User: The target is the formylmethanofuran dehydrogenase subunit E domain-containing protein from Thermoplasmata.

Target sequence: MLSEEEAKKFHGHLGPYLLLGYIAGKYAVDKLKPKNEFELKAMIKCPLKTPFSCAIDGLQCSSSCTFGKGNIKVEDGNDIEVEVGSGDKRIFFKVRKEVLKKLEELDMQEGIKWLRSLQVEEIYEIE

Starting nanobody, numbered sequentially: EVKLVESGGGLVQPGGSLRLSCAASGSSLDVLFTGWYRQTPGKQRDLVADIAISGRLFYGDSVKGRFTISRDNTKNTVYLQMNSLKPEDTAVYYCYGLYKNRGAYWGQGTQVTVSS

Modelled complex:
């Protein structure tokens, strides 16, 4: 998995939506413990416009599920929802509604600091 | 450094009320968010209520209509009025604040128990 600094270099900047996607992918890798970069498959459903779509890049960086390998799918949606799986094992993430609304109240750096102050389960409903 | 001190927790019967207070100590606090999360044993912390710098109020779905958050900026204190309490509200309630250029701070928690 890429570090947050490497994800920042890939994407061009580190914003809270990049970090949201990164957090979900990192959590999934830590739980599923894939043996290589081909084992996982990911799906992300989000608004297909910035800043929300930046979560796609974050997810790719942490999960190693990438468009080029064909192991990530992107769908248009109103929230941010992520699924990461290996065979029959799957983890579903749905961003908590208050998280998205609170990010609207914060600038980029404050949003990053805030997200880093939370546990993953306080950011996402996880199944 | 910022210190958060909670008070007002305790034991109450179903249908009862409690008022939580959280005083923040520190110089020149620019509050971005302040409010409460709660945690039951074996579960993650969930948002109860908070107030943004804009004055926008946020409530968890399970407490909306029963709990009211307010603040006194002159005392750096945030209040949670909890009405129509249910056994499901039993938890440790943690005060928190997010402060510009300082980050996030959490209180030690206060126990609220709703039991018949």
């Amino acid at each position: 998995m890429l570090s947050e600094e490497e994800a920042k270099k890939f994407h061009g900047h580190l914003g809270p939506y990049l970090l949201l996607g990164y957090i979900a992918g990192k959590y999934a890798v830590d739980k599923l413990k894939p043996k290589n970069e081909f084992e996982l498959k990911a799906m992300i459903k989000c608004p297909l416009k910035t800043p929300f779509s930046c979560a796609i890049d974050g997810l790719q960086c942490s999960s190693s599920c990438t468009f080029g390998k064909g192991n990530i799918k992107v769908e248009d949606g109103n929230d941010i929802e992520v699924e990461v799986g290996s065979g029959d094992k799957r983890i579903f993430f749905k961003v908590r509604k208050e998280v998205l609304k609170k990010l609207e109240e914060l600038d980029m750096q404050e949003g990053i600091k805030w997200l880093r102050s939370l546990q993953v389960e306080e950011i996402y409903e996880i199944e | 450094e910022v210190k958060l001190v909670e008070s007002g927790g305790g034991l109450v019967q179903p249908g009862g009320s409690l008022r939580l207070s959280c005083a923040a100590s520190g110089s020149s606090l620019d509050v971005l968010f302040t409010g409460w999360y709660r945690q039951t044993p074996g579960k993650q912390r969930d948002l109860v209520a908070d107030i943004a710098i804009s004055g926008r109020l946020f409530y968890g779905d399970s407490v909306k209509g029963r709990f009211t958050i307010s603040r006194d900026n002159t005392k750096n204190t945030v209040y949670l009025q909890m009405n129509s309490l249910k056994p499901e509200d039993t938890a440790v309630y943690y005060c928190y604040g997010l402060y510009k250029n300082r980050g996030a701070y959490w209180g030690q928690g206060t126990q609220v128990t709703v039991s018949s």

Model: All structures and binding effects here are computed, not measured in a laboratory.

User: Do glutamine in place of the binder's Phe33 and leucine in place of Tyr96 give better affinity than the starting design, our baseline?

Model: No, predicted affinity is far poorer, so the baseline stays. Phe33 in CDR1 rests against target Lys102, Glu105 and Leu106, while Tyr96 in CDR3 hydrogen-bonds to Lys102. Glutamine is more polar than phenylalanine and leucine lacks a hydroxyl, so either could be responsible. The mutant has no reliable pose.

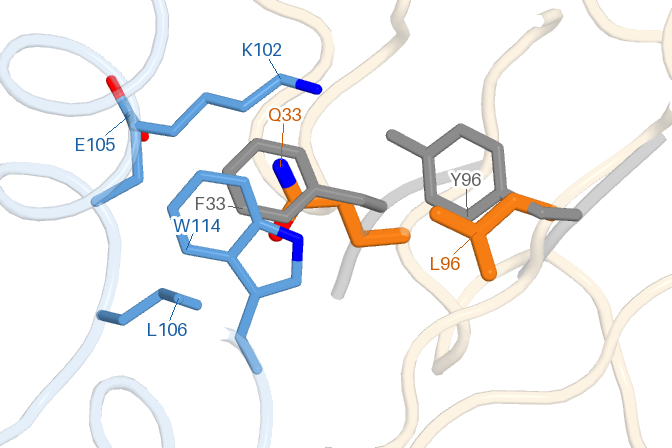
Glutamine 33 and leucine 96 near target Lys102, Glu105, Leu106 and Trp114, with old side chains gray, new ones orange and target residues blue. In every panel, a dashed line is a polar contact in that particular model; the description keeps to bonds found in a majority of the models.

User: How do asparagine in place of Arg56 and histidine in place of Ala104 alter the interaction?

Model: The predicted interaction is greatly diminished, and neither is kept. Arg56 in CDR2 forms salt bridges with target Glu104 and Glu105, though it also lies near the positive Lys101. Ala104 only grazes target Ser117. Lost charge or added bulk might matter, but no dependable pose emerges to show which.

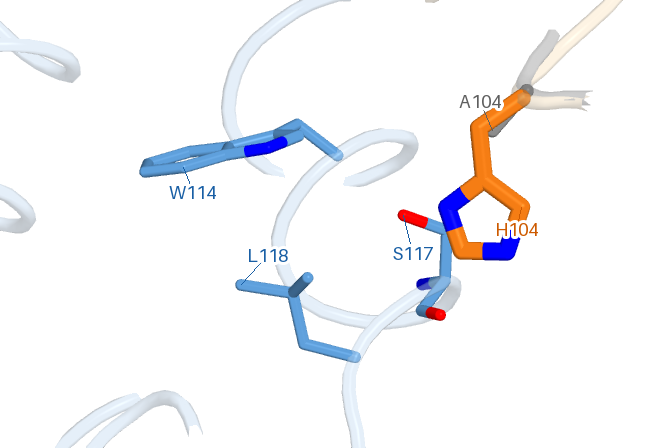
Histidine 104 near target Trp114, Ser117 and Leu118.

User: Is glycine in place of Arg56, alone, an improvement?

Model: No, it is a predicted regression and is dropped. The mutant's placement is uncertain, but glycine has no side chain to lie along target Glu105 or pair with the glutamates. Those contacts seem worth more than relief from repulsion by Lys101.

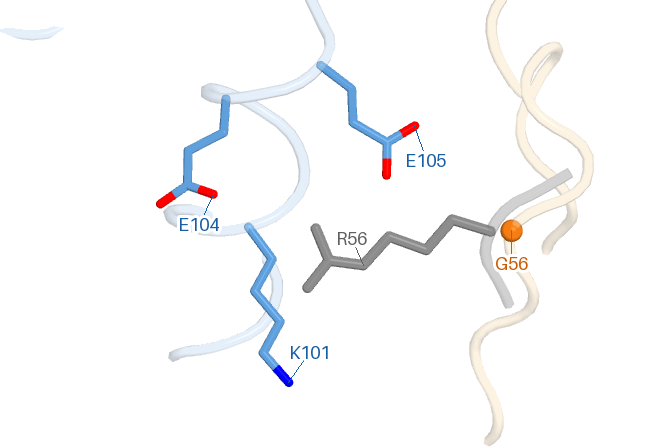
Glycine 56 near target Lys101, Glu104 and Glu105.

User: With threonine in place of Asp50 and proline in place of Tyr96, does the nanobody bind more tightly?

Model: No, binding is predicted to be much weaker, and the baseline stands. Both original residues hold target Lys102, Asp50 in CDR2 through a salt bridge and Tyr96 through a hydrogen bond. Threonine is uncharged, and proline may also distort the backbone. With no trustworthy pose, their effects cannot be separated.

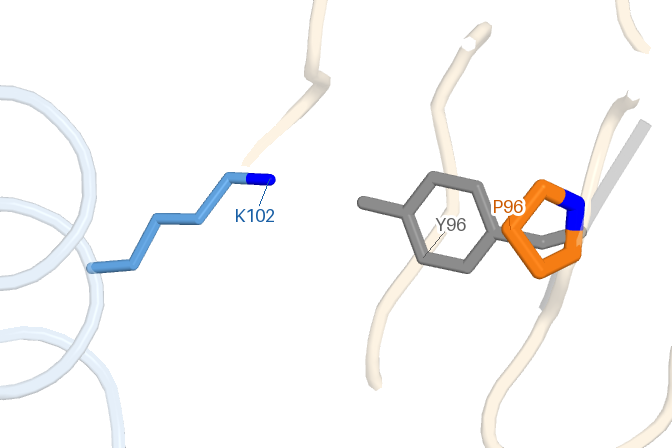
Proline 96 near target Lys102.

User: With serine in place of both Tyr96 and Lys100, would the complex be more or less stable?

Model: Less stable, by prediction, so both are discarded. Serine is probably too short to reproduce the tyrosine's bond to target Lys102. Lys100 in CDR3 only brushes target Glu110, but its loss may contribute too. The new pose is unresolved.

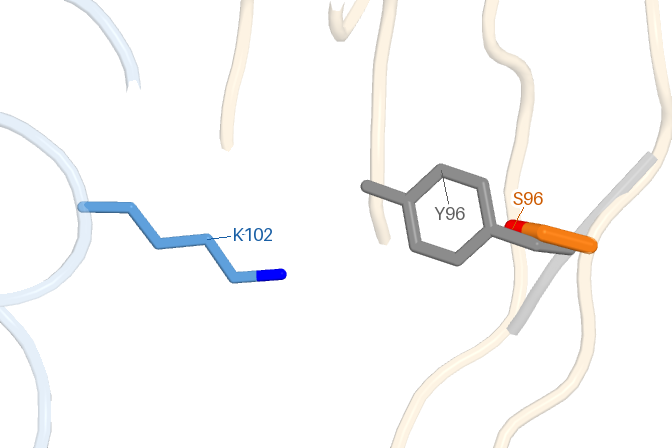
Serine 96 near target Lys102.

User: Does asparagine in place of Ser54 give better affinity?

Model: No, computed affinity is poorer, and serine stays. This CDR2 residue hydrogen-bonds to target Glu105. Asparagine can donate such bonds too, so its size or geometry may be the difficulty, though no firm pose confirms this.

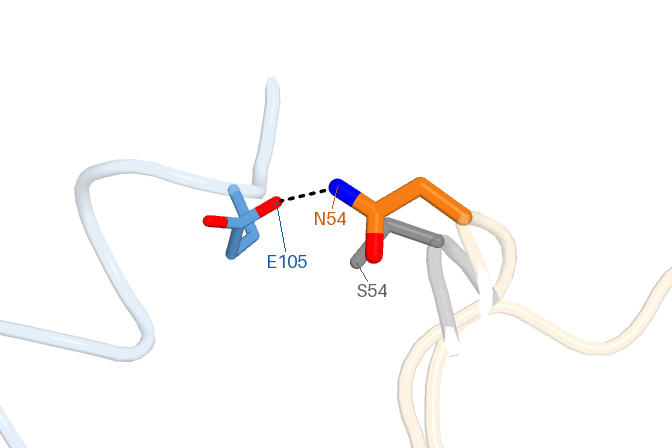
Asparagine 54 near target Glu105.

User: How does phenylalanine in place of Leu32 alter the interaction?

Model: It diminishes the predicted interaction and is not adopted. Leu32 in CDR1 nestles against target Leu106 and Glu110. A larger, rigid ring may fit there less well, although the mutant cannot be positioned with confidence.

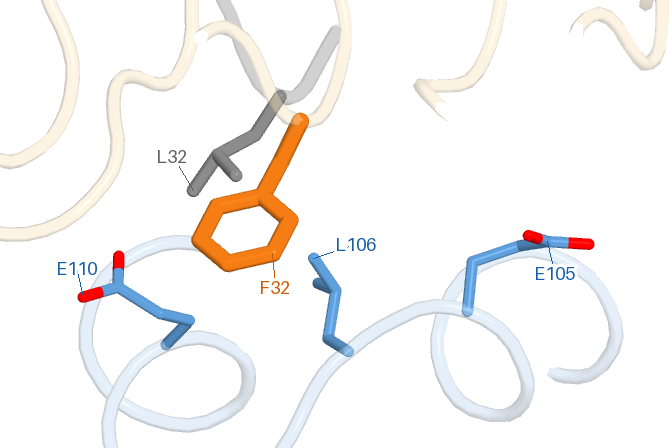
Phenylalanine 32 near target Glu105, Leu106 and Glu110.

User: Are lysine in place of Arg56 and aspartate in place of Lys100 an improvement?

Model: Yes, a predicted improvement, and this mutant becomes the baseline. Lys56 stays positive and hydrogen-bonds to the backbone of target Glu105, giving up arginine's salt bridges and its closeness to Lys101. Asp100 reverses a charge and forms a salt bridge with target Lys113.

The pose also shifts. Binder Leu32 moves from target Leu106 and Glu110 to Lys113, Phe33 trades Glu105 for Trp114, and framework Tyr37 gains a hydrogen bond to Trp114. The new charge pairing is a plausible help, but neither substitution can be credited alone.

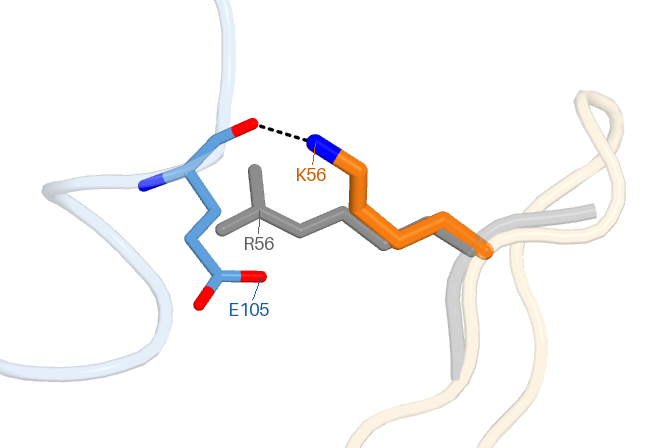
Lysine 56 near target Glu105, with the two binders superimposed.

User: With isoleucine in place of Thr34, does it bind more tightly than this baseline?

Model: Yes, tighter binding is predicted, and isoleucine is carried forward. Neither residue at this CDR1 position touches the target consistently, so contacts do not explain the gain. Better packing within the nanobody is one possibility.

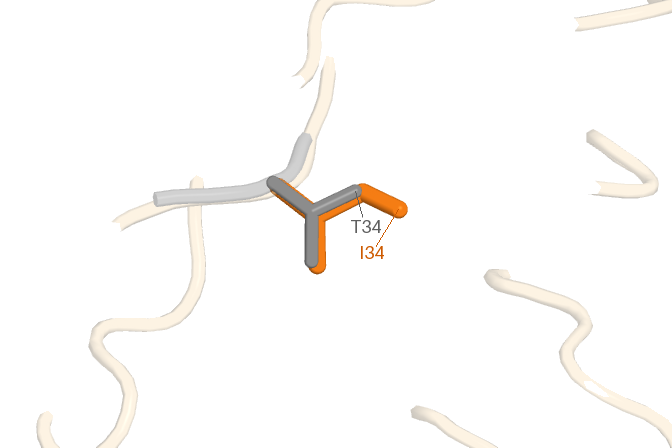
Isoleucine 34, with no target residue close enough to draw.

User: With serine in place of Tyr96, alone, would the complex be more or less stable?

Model: Far less stable in the prediction, so tyrosine remains. In the current pose Tyr96 hydrogen-bonds to target Ser117, whereas serine makes no lasting contact. A hydroxyl evidently is not enough without the ring's reach or bulk.

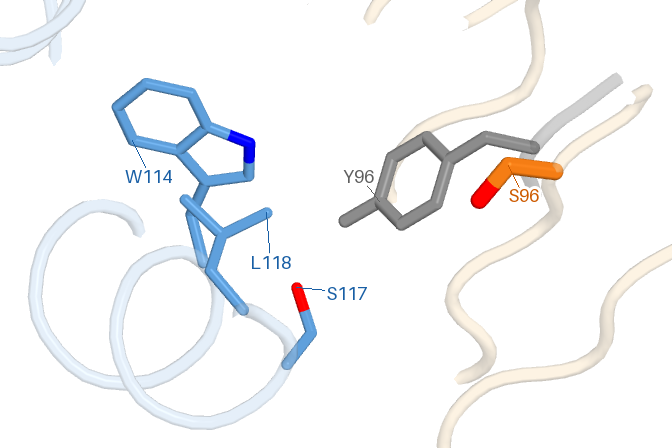
Serine 96 near target Trp114, Ser117 and Leu118.

User: Does isoleucine in place of Ser28 give better affinity?

Model: Yes, predicted affinity is better, and the baseline takes this substitution. Neither residue at this CDR1 position has steady contact with the target. Elsewhere, binder Asp46 approaches target Glu98, a like-charge pairing that should not help, so the contacts leave the gain unexplained.

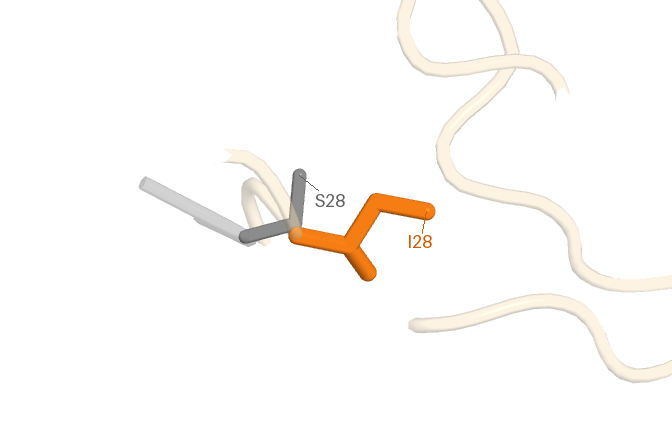
Isoleucine 28, with no target residue close enough to draw.

User: How do methionine in place of Phe33 and serine in place of Ile53 alter the interaction?

Model: The predicted interaction is enhanced, and both join the baseline. Flexible, nonpolar Met33 covers target Lys102, Leu106 and Trp114, as phenylalanine does. In CDR2, Ile53 only skims target Glu110, while Ser53 hydrogen-bonds to it, a natural match of hydroxyl and carboxylate.

Binder Leu98 also moves from target Ser117 onto Trp114, and Asp61 replaces Asp46 as the like charge near target Glu98. Either substitution, or both, may account for the gain.

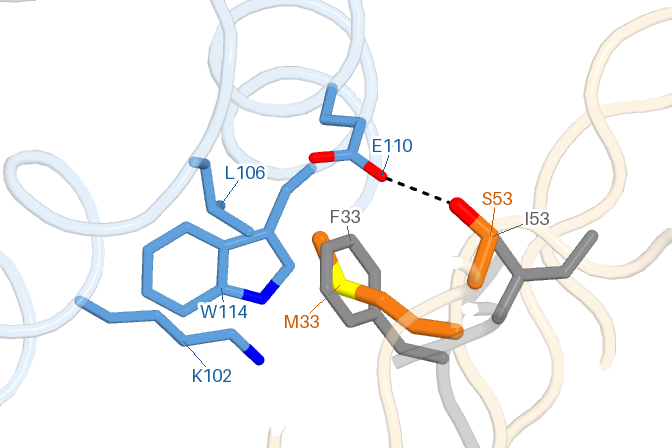
Methionine 33 and serine 53 near target Lys102, Leu106, Glu110 and Trp114.

User: Is lysine in place of Met33 an improvement?

Model: No, it is a large predicted regression, and methionine stays. The mutant settles into no convincing pose. Lysine would bring a positive charge against nonpolar target Leu106 and Trp114 and beside positive Lys102, which suggests this patch needs a hydrophobic partner.

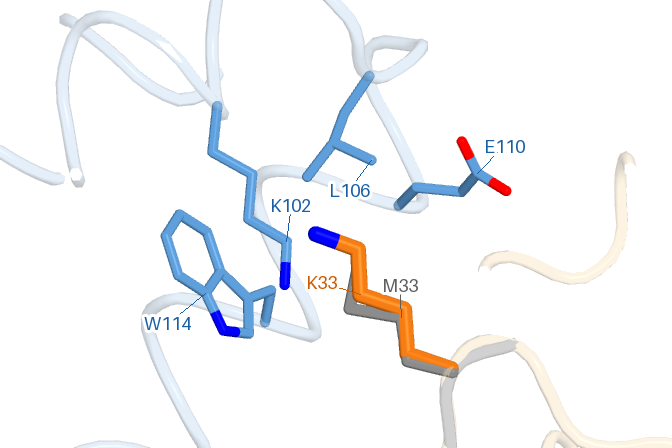
Lysine 33 near target Lys102, Leu106, Glu110 and Trp114.

User: With glutamate in place of Ser53, does it bind more tightly?

Model: No, modelled binding is weaker, so serine is retained. The hydrogen bond to target Glu110 gives way to neighboring negative charges, which probably repel.

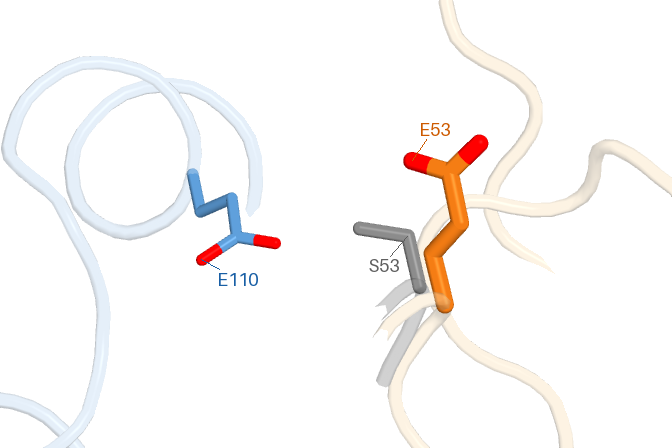
Glutamate 53 near target Glu110.

User: With leucine in place of Phe58 and threonine in place of Leu98, would the complex be more or less stable?

Model: Much less stable, as computed, leaving the baseline unchanged. Phe58 in CDR2 lies across target Lys102, Glu105 and Leu106, and Leu98 in CDR3 presses against target Lys113 and Trp114. Both replacements are smaller and likely cover less nonpolar surface. No reliable pose results, and their shares of the loss are unknown.

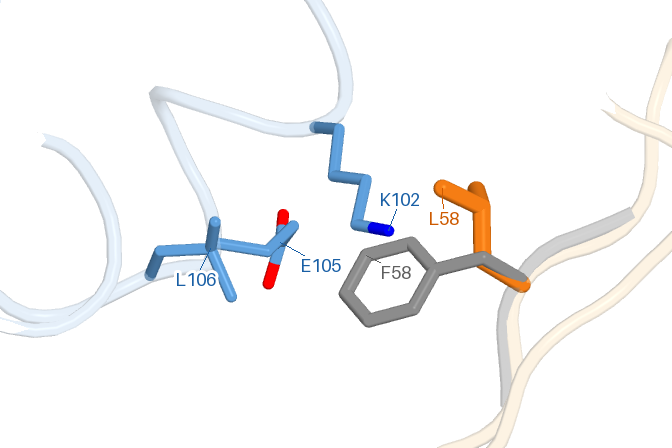
Leucine 58 near target Lys102, Glu105 and Leu106.

User: Do phenylalanine in place of Met33 and glutamate in place of Asp100 give better affinity?

Model: No, predicted affinity is poorer, and neither is kept. Phe33 meets the same target residues as methionine, and Glu100 preserves the salt bridge with target Lys113. However, binder Ser53 loses its bond to target Glu110, and Leu98 slips from Trp114 to Ser117. Binder Leu32 gains contact with Glu110 and Gln44 a hydrogen bond to target Arg96, apparently without compensating. Either larger side chain could be nudging the fit.

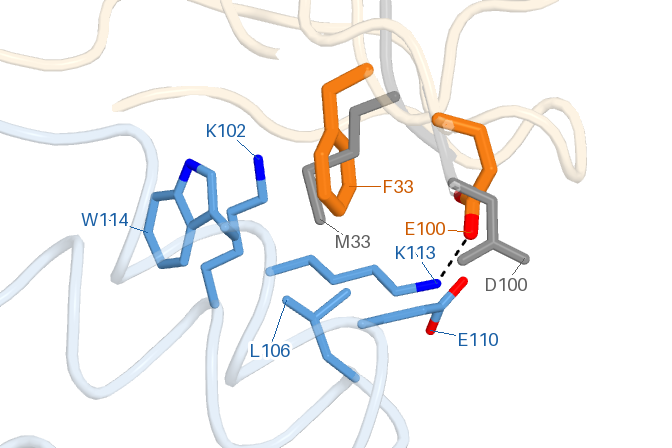
Phenylalanine 33 and glutamate 100 near target Lys102, Leu106, Glu110, Lys113 and Trp114.

User: Which design is best overall?

Model: The one carrying Ile28, Met33, Ile34, Ser53, Lys56 and Asp100. It is predicted to bind far better than the start, with moderate confidence in the modelled interface.

Final sequence: EVKLVESGGGLVQPGGSLRLSCAASGSILDVLMIGWYRQTPGKQRDLVADIASSGKLFYGDSVKGRFTISRDNTKNTVYLQMNSLKPEDTAVYYCYGLYDNRGAYWGQGTQVTVSS

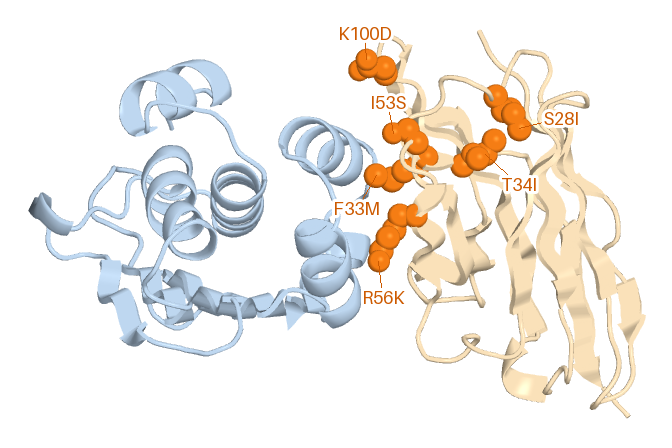
The whole final complex, with the target pale blue, the binder pale orange and side chains that differ from the start as orange spheres.

User: What does this target want from a binder?

Model: The predictions favor nonpolar cover for the patch around target Leu106 and Trp114 and the nearby lysine chains. Binder Met33, Phe58, Leu98 and Leu32 supply it. Tyrosines add reach, with binder Tyr96 hydrogen-bonding to target Ser117 and Tyr37 to Trp114.

Around that patch they favor complementary polar groups. In the final model, binder Asp50 pairs with target Lys102, Asp100 with Lys113 and Lys56 with Glu105, while the small hydroxyl side chain of Ser53 meets Glu110. Framework Arg45 and Asp61 pair with target Glu122 and Lys101, though neither is tested by substitution. Isoleucines at binder positions 28 and 34 are favored for reasons the contacts do not reveal.

The predictions argue against lysine at binder position 33, a negative charge at 53, shortening Tyr96 and removing the side chain at 56. In the starting pose they also disfavor phenylalanine at 32 and asparagine at 54. Shrinking Phe58 and Leu98 together is strongly disfavored, as is replacing Asp50 and Tyr96 with threonine and proline.